User: The target is a pyridoxamine 5'-phosphate oxidase N-terminal domain-containing protein from Chloroflexota.

Target sequence: MTWQEFAQQAPELAALGQERLELNGLVMVGTLRKNGWPRISPVEPLFSNGQLYLGMMWHSQKALDLLKDPRCTIHNAVTDRQGSEGEFSIYGRAFDITNPGERQEYVRALFEKVGFQPEDREFHCFTVDIQSAAASTLVGEELHHQVWRAK

Starting minibinder: GMDERERLKRRAIKKARRNGASPKVIDRLRVMLAQFDPDMPLPEFEKFLQEFLERFFAAFGLPLD

Predicted complex (target, then binder):
């Protein structure tokens, strides 16, 4: 399910999730190495036109993992041991965008947001097919949980 | 290995600051550098970093040297 479709089904959870995924400029992405061991890597998310994109440097190990096995997790970056930023995570599958027009739209949206754009052969742009999303929010001393699953 | 890659990243930030990069540009540089693979072999890392810095500094009007 695309981010936009997820947001239509769970608008409050999606709004919370986007806020948390954007808060610190990077998210943590879990991928699968060739040998099946996990990898965790920082990745810059981009939300554009209601979609979530993961931009990765060309031939980076995280990108090569996804080209072989698209299964991934995405978690917000956490900087505070007290949990004040909350947690938001997704699992699903990330697919490399090959359509030239959509790749160019990613480049345009990235430039508009941050004033810098990659050269054509220097990045992968992944879209995410979301299967599950979860949030944990600290309200006072209580930890509140929300979970959404596709279908 | 890892220490040398981190030293190269720190040098890049110091160079950008010395050449007049604003705090916003420095924050952008840190975000980009944080995404470099820690496992990349050092010769490849050095080449990739140099090519990236040339484009990054040019994009923000900063001298590379």
């Amino acid at each position: 399910m695309t981010w936009q479709e997820f947001a239509q089904q769970a608008p409050e959870l999606a709004a919370l999730g986007q806020e948390r995924l954007e808060l610190n400029g990077l998210v943590m992405v879990g991928t699968l190495r060739k040998n099946g061991w996990p990898r965790i890597s920082p990745v810059e998310p981009l939300f554009s036109n209601g979609q979530l994109y993961l931009g990765m440097m060309w031939h980076s190990q995280k990108a090569l993992d996804l080209l072989k096995d698209p299964r991934c997790t995405i978690h917000n970056a956490v900087t505070d041991r007290q949990g004040s930023e909350g947690e938001f995570s997704i699992y699903g599958r990330a697919f490399d965008i090959t359509n030239p027009g959509e790749r160019q739209e990613y480049v345009r949206a990235l430039f508009e947001k941050v004033g810098f754009q990659p050269e054509d052969r220097e990045f992968h742009c992944f879209t995410v097919d979301i299967q599950s999303a979860a949030a944990s929010t600290l309200v006072g001393e209580e930890l509140h949980h929300q979970v959404w699953r596709a279908k | 290995g890892m220490d040398e890659r981190e030293r190269l990243k720190r040098r890049a930030i110091k160079k950008a600051r010395r050449n007049g990069a604003s705090p916003k540009v420095i924050d952008r540089l840190r975000v980009m550098l944080a995404q470099f693979d820690p496992d990349m072999p050092l010769p490849e890392f050095e080449k990739f970093l140099q090519e990236f810095l040339e484009r990054f500094f040019a994009a923000f009007g900063l001298p590379l040297d």

Model: All structures and outcomes here are predictions from a model, untested by experiment.

User: True or false: the binder mutation M32Q weakens predicted binding.

Model: True, it is predicted to weaken. M32, on binder helix 2, rests against the target's F116, whereas the glutamine design cannot be placed reliably. A polar amide probably suits that aromatic neighbor poorly. The starting design remains the parent, the best so far, on which mutations are made.

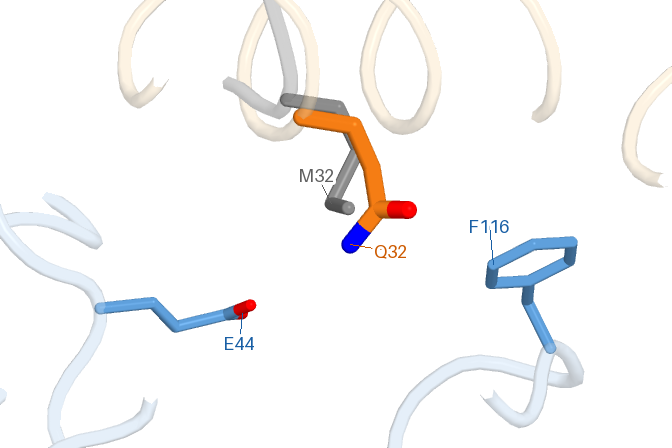
M32Q near target E44 and F116, with the old side chain gray, the new one orange and target residues blue. Each close-up shows one of several predicted models, with close polar atoms joined by dashes; the text counts only contacts that most of the models share.

User: Is Q35I+F48W something I'd regret ordering?

Model: Probably; modelled binding gets worse. Binder Q35 touches target L26, V43 and E44, and hydrogen-bonds to E44's backbone and, through its own backbone, to K62. Binder F48 meets target M57. The new pose is uncertain; isoleucine lacks glutamine's hydrogen-bonding amide, but either mutation could be responsible.

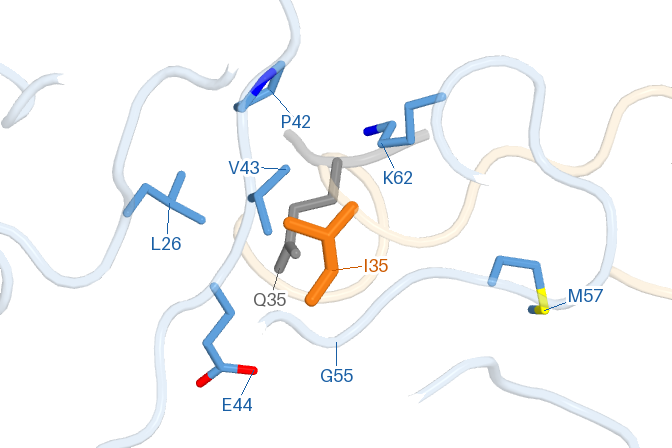
Q35I among target L26, V43, E44 and K62.

User: Does Q35Y+R55T give better predicted affinity than the parent has?

Model: No, poorer predicted affinity. R55, on binder helix 3, lies against target F116 and E119 and forms a salt bridge with E122. Threonine lacks that reach and charge, and tyrosine may crowd position 35, though no dependable structure shows this.

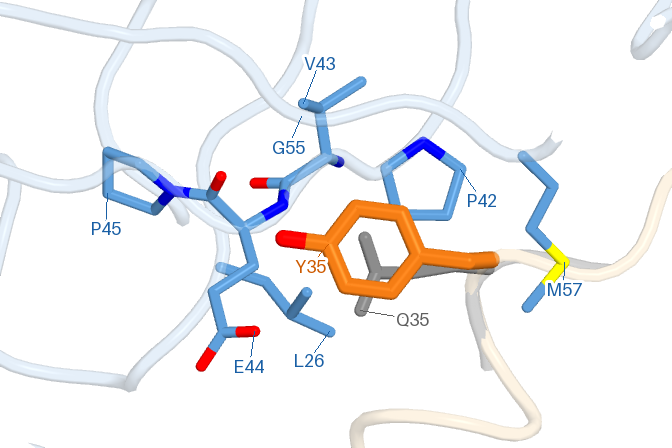
Q35Y overlaid on the parent's pose, near target L26, V43 and E44.

User: True or false: Q35E alone makes a weaker binder in the model.

Model: True, computed binding weakens, and the placement is unclear. Glutamate keeps glutamine's shape, but its side chain cannot donate a hydrogen bond and may be repelled by the target's E44.

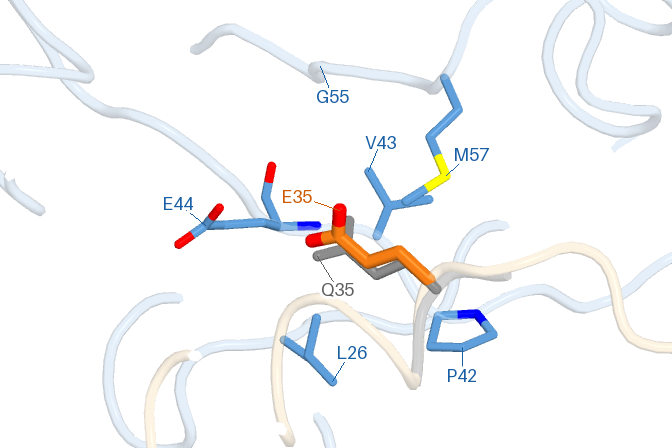
Q35E overlaid on the parent's pose, beside target L26, V43 and E44.

User: Would I regret ordering F48Y?

Model: No, it improves predicted binding and becomes the parent. Tyrosine leans on target M57 just as phenylalanine does. Binder M40 also reaches M57 now, while binder D37 stops packing against target Q61. These shifts don't clearly explain the gain.

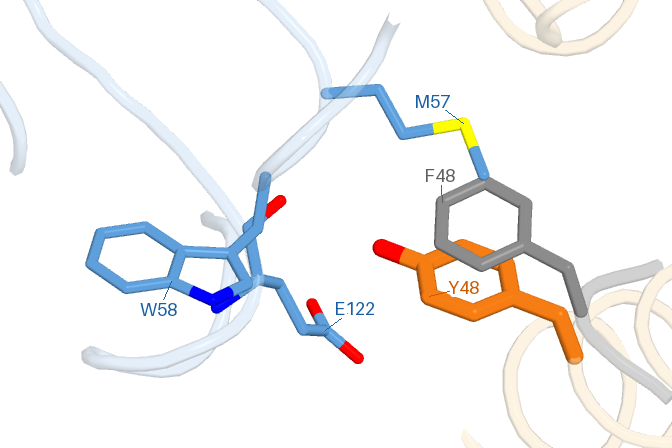
F48Y near target M57, W58 and E122.

User: Does D37E+E51R beat this parent's expected affinity?

Model: Yes, expected affinity is better, and both mutations carry forward. In the binder's loop, D37 touches target S60 and hydrogen-bonds to Q61's backbone. E37 keeps these contacts, packs against Q61, and adds a salt bridge to K62 and a hydrogen bond to its backbone. The extra reach plausibly helps. Binder position 51 has no steady contact before or after, but its charge reversal could contribute.

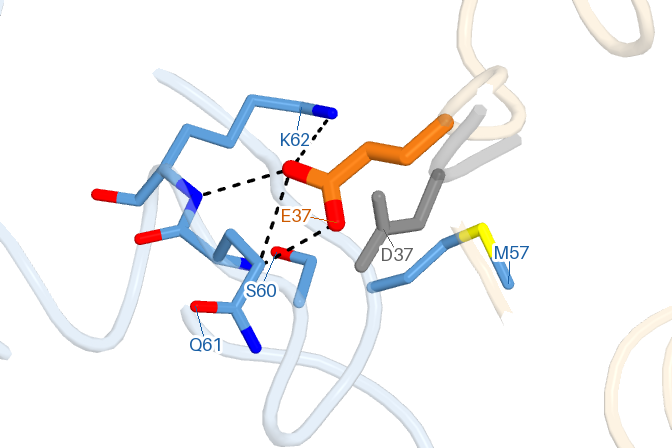
D37E beside target S60, Q61 and K62.

User: True or false: P38N+Y48M weakens modelled binding.

Model: False, modelled binding strengthens, making this the parent. Binder position 38 has no lasting contact either way, and M48 takes over tyrosine's packing on target M57. Elsewhere, binder D39 gains salt bridges to target R33 and R39, and binder R51 to target E122. The benefit may be indirect, and neither mutation can be credited alone.

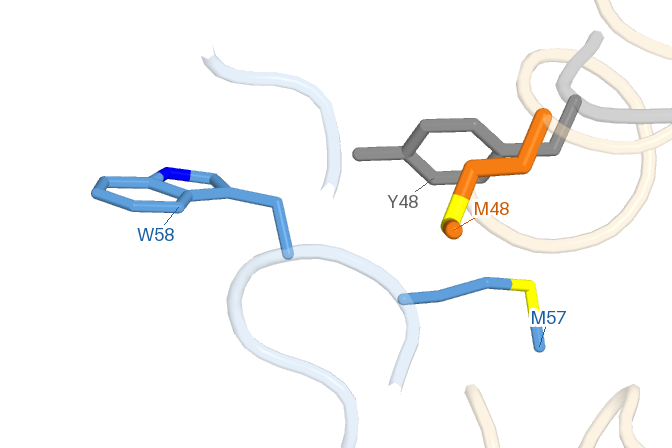
Y48M next to target M57 and W58.

User: Is D39A an order I'd regret, binding-wise?

Model: Probably; predicted binding gets worse. Alanine gives up the salt bridges to target R33 and R39 and makes no steady contact in return. This single mutation suggests that an acid facing those arginines matters.

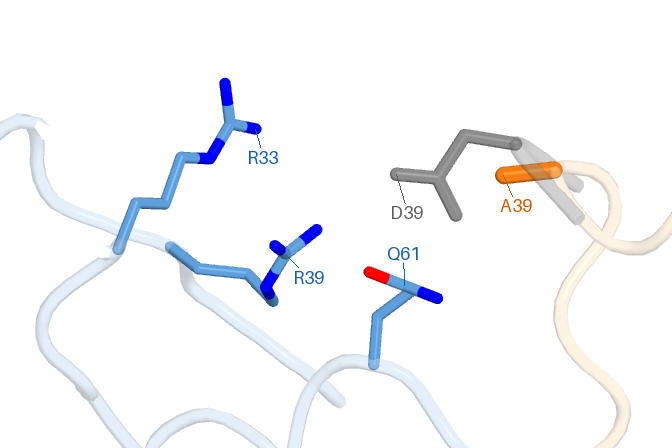
D39A near target R33, R39 and Q61.

User: Does Q35F+R55I improve computed affinity over the parent?

Model: No, computed affinity is far poorer, with no trustworthy pose. Phenylalanine cannot make Q35's side-chain hydrogen bond, and isoleucine replaces an arginine lying along target F116 and E119. Purely hydrophobic side chains may be mismatched to these partly polar sites.

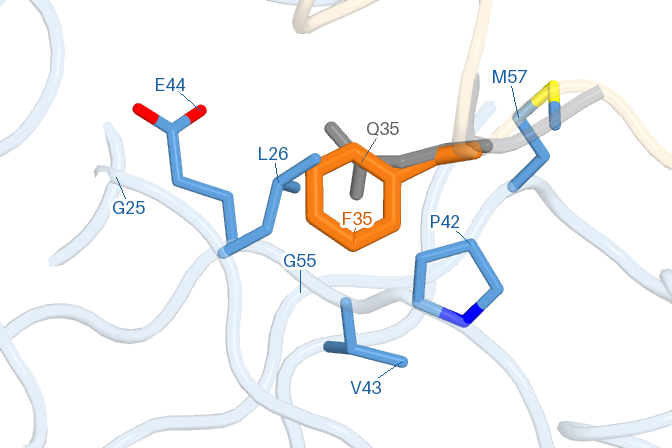
Q35F overlaid on the parent's pose, among target L26, V43 and E44.

User: True or false: E37D+R51E is predicted to weaken binding.

Model: True, predicted binding is much weaker. D37 still holds target S60 and Q61 but loses K62. Binder R51's salt bridges to target E119 and E122 also vanish, and glutamate there probably faces repulsion from those acids.

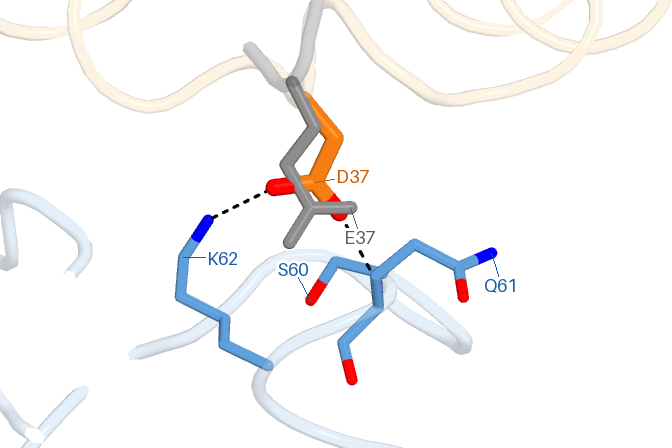
E37D beside target S60, Q61 and K62.

User: Would I be sorry to order E37V+F56V?

Model: Probably; modelled binding gets far worse, and the binder's position is unresolved. Valine cannot reproduce E37's polar bonds to target Q61 and K62, and it offers target F116 less surface than F56 does. Both losses may count.

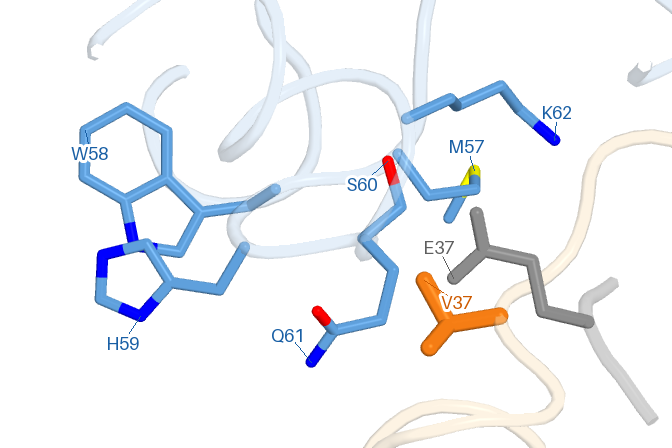
E37V near target M57, S60, Q61 and K62.

User: Does E37D+R55L have better expected affinity than the parent?

Model: No, expected affinity is much poorer. This time D37 keeps the salt bridge to target K62, but loses S60 and the hydrogen bond to K62's backbone. L55 touches target E119 and E122 but lacks arginine's contact with F116, and binder F52 shifts from F116 to M57. Uncovering F116 may add to the cost.

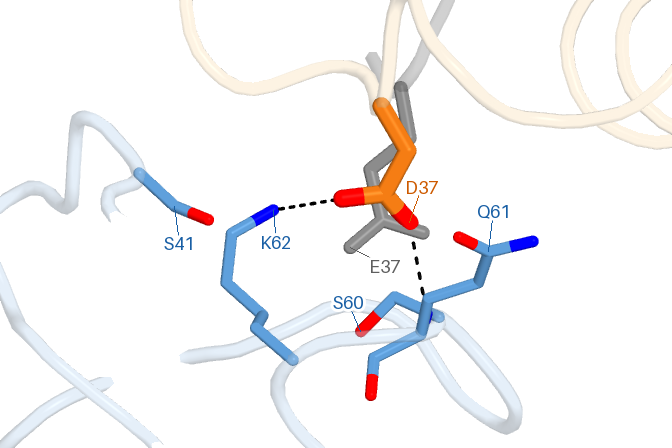
E37D with target S41, S60, Q61 and K62.

User: True or false: M32F+A59Q lowers computed binding strength.

Model: False, it is computed to bind more strongly and becomes the parent. F32 keeps methionine's contact with target F116 and adds V114. Q59 likewise stays on F116 and adds a hydrogen bond to target Q117's backbone, while binder F60 gains target G115. Fuller packing and the new bond could each help.

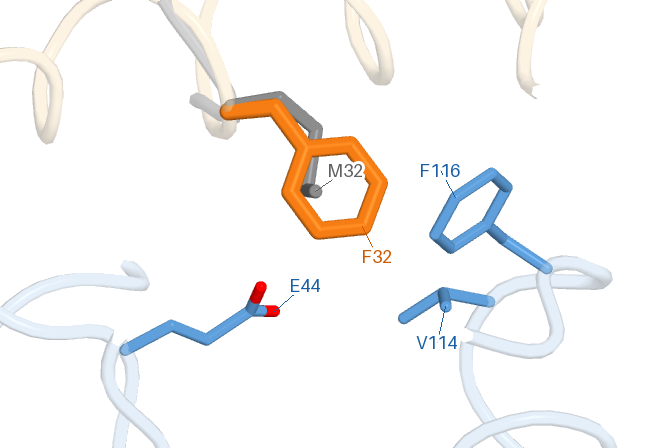
M32F beside target E44, V114 and F116.

User: Is D39P+F60V something I'd regret ordering?

Model: Probably; predicted binding falls sharply, and no reliable arrangement emerges. In the parent, D39 pairs with target R33 and R39 and hydrogen-bonds to Q61, while F60 rests on target G115. Proline removes the charge and may distort the loop, and valine may fall short of G115.

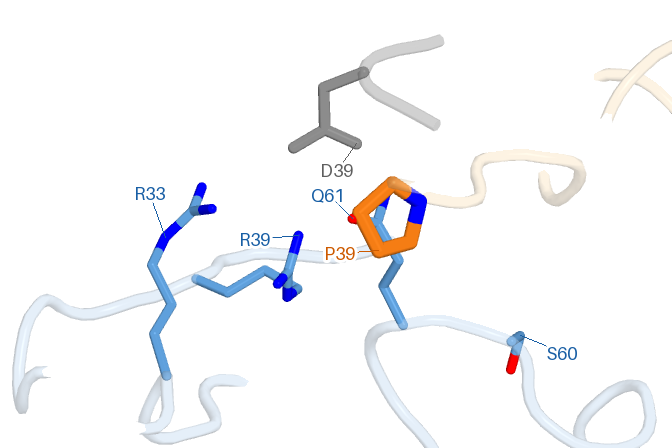
D39P overlaid on the parent's pose, near target R33, R39 and Q61.

User: Does F32W+D39Q raise modelled affinity above the parent's?

Model: No, modelled affinity is far poorer, and the new contacts are uncertain. Glutamine cannot form D39's salt bridges with the target arginines, and tryptophan may be too bulky for F32's place against target V114 and F116.

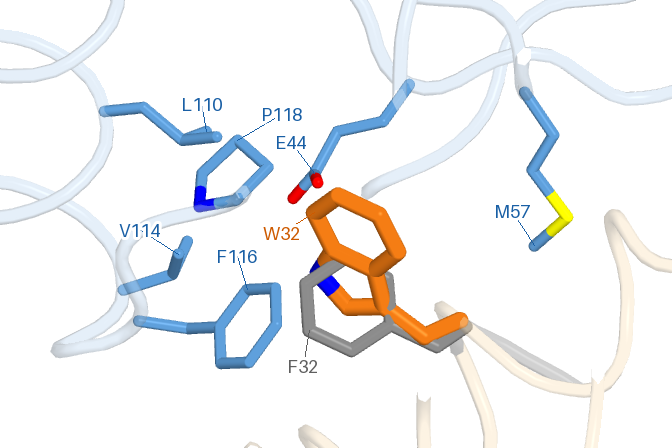
F32W among target M57, V114 and F116.

User: True or false: F36K+E37G is expected to make a weaker binder.

Model: True, it is expected to be much weaker, without a convincing pose. Lysine puts a charge where F36 meets the target's hydrophobic M57. Glycine removes the side chain that engages target S60, Q61 and K62, and may loosen the binder's loop.

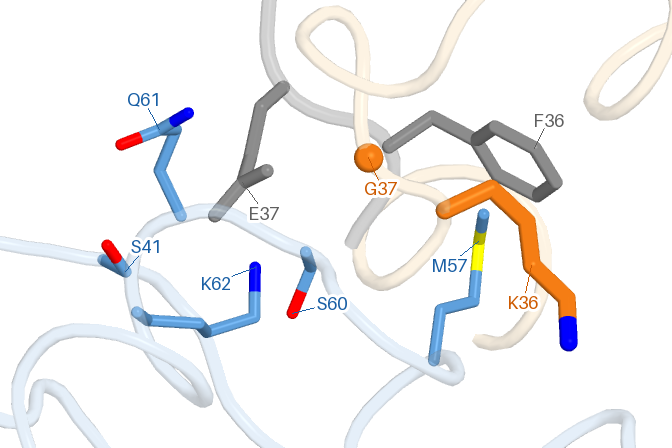
F36K+E37G near target M57, S60, Q61 and K62.

User: Would I regret choosing R28H+F32A?

Model: Probably; computed binding gets worse. H28 still touches target V114 but loses arginine's salt bridge to E44, and A32 gives up phenylalanine's contacts with V114 and F116. Both replacements seem too short for their roles.

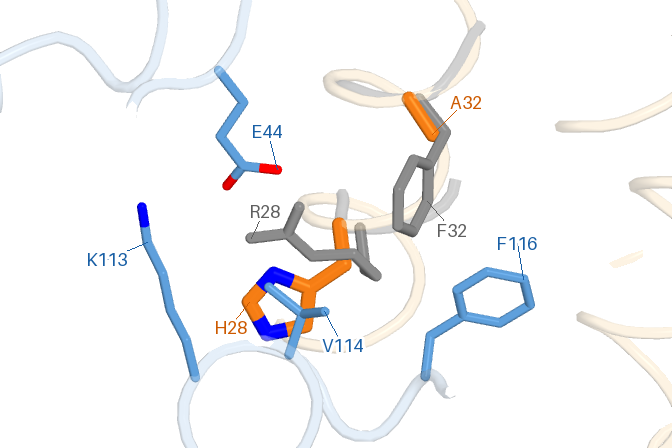
R28H+F32A beside target E44, V114 and F116.

User: Does M40L+F52N give better predicted affinity than the parent?

Model: No, predicted affinity is far poorer. L40 keeps methionine's contact with target Q61, but N52 leaves F116 and only grazes M57. Binder Q35 loses its packing on target V43 and E44, and binder D39 its hydrogen bond to Q61. New contacts from binder F32 to target M57 and binder M48 to target S60 apparently don't compensate. Losing the aromatic ring is a plausible cause, though it isn't isolated.

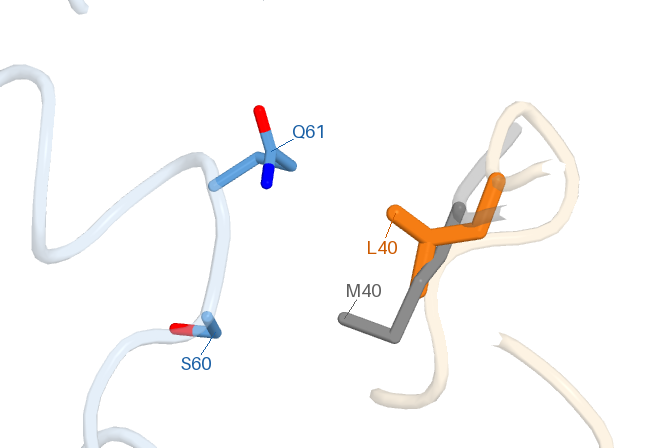
M40L next to target S60 and Q61.

User: Which design is best overall?

Model: The one carrying M32F+D37E+P38N+F48M+E51R+A59Q, which has a confidently modelled interface and is predicted to bind far better than the start.

Its sequence: GMDERERLKRRAIKKARRNGASPKVIDRLRVFLAQFENDMPLPEFEKMLQRFLERFFAQFGLPLD

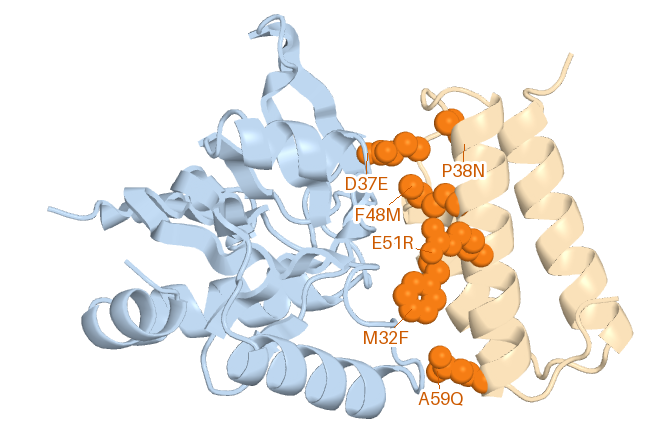
The final complex, with the target pale blue, the binder pale orange and side chains that differ from the start as orange spheres.

User: What does this target want from a binder?

Model: The predictions favor hydrophobic cover over the target's V114 to F116, supplied by binder F32, F52, F56 and F60, with Q59 bonding to the neighboring backbone. Binder F36 and M48 cover target M57, and binder V31 meets target L26.

Around this packing, they favor matched polar groups on the binder: glutamine at 35 for target E44's backbone, glutamate at 37 for target Q61 and K62, aspartate at 39 for target R33 and R39, and arginines at 28 and 55 for target E44 and E122, respectively.

Single mutations argue against glutamine at binder position 32, glutamate at 35 and alanine at 39. Paired mutations suggest, less directly, avoiding hydrophobic replacements at 35 and 55, shorter side chains at 37, an acid at 51, and the loss of aromatic rings around the target's F116.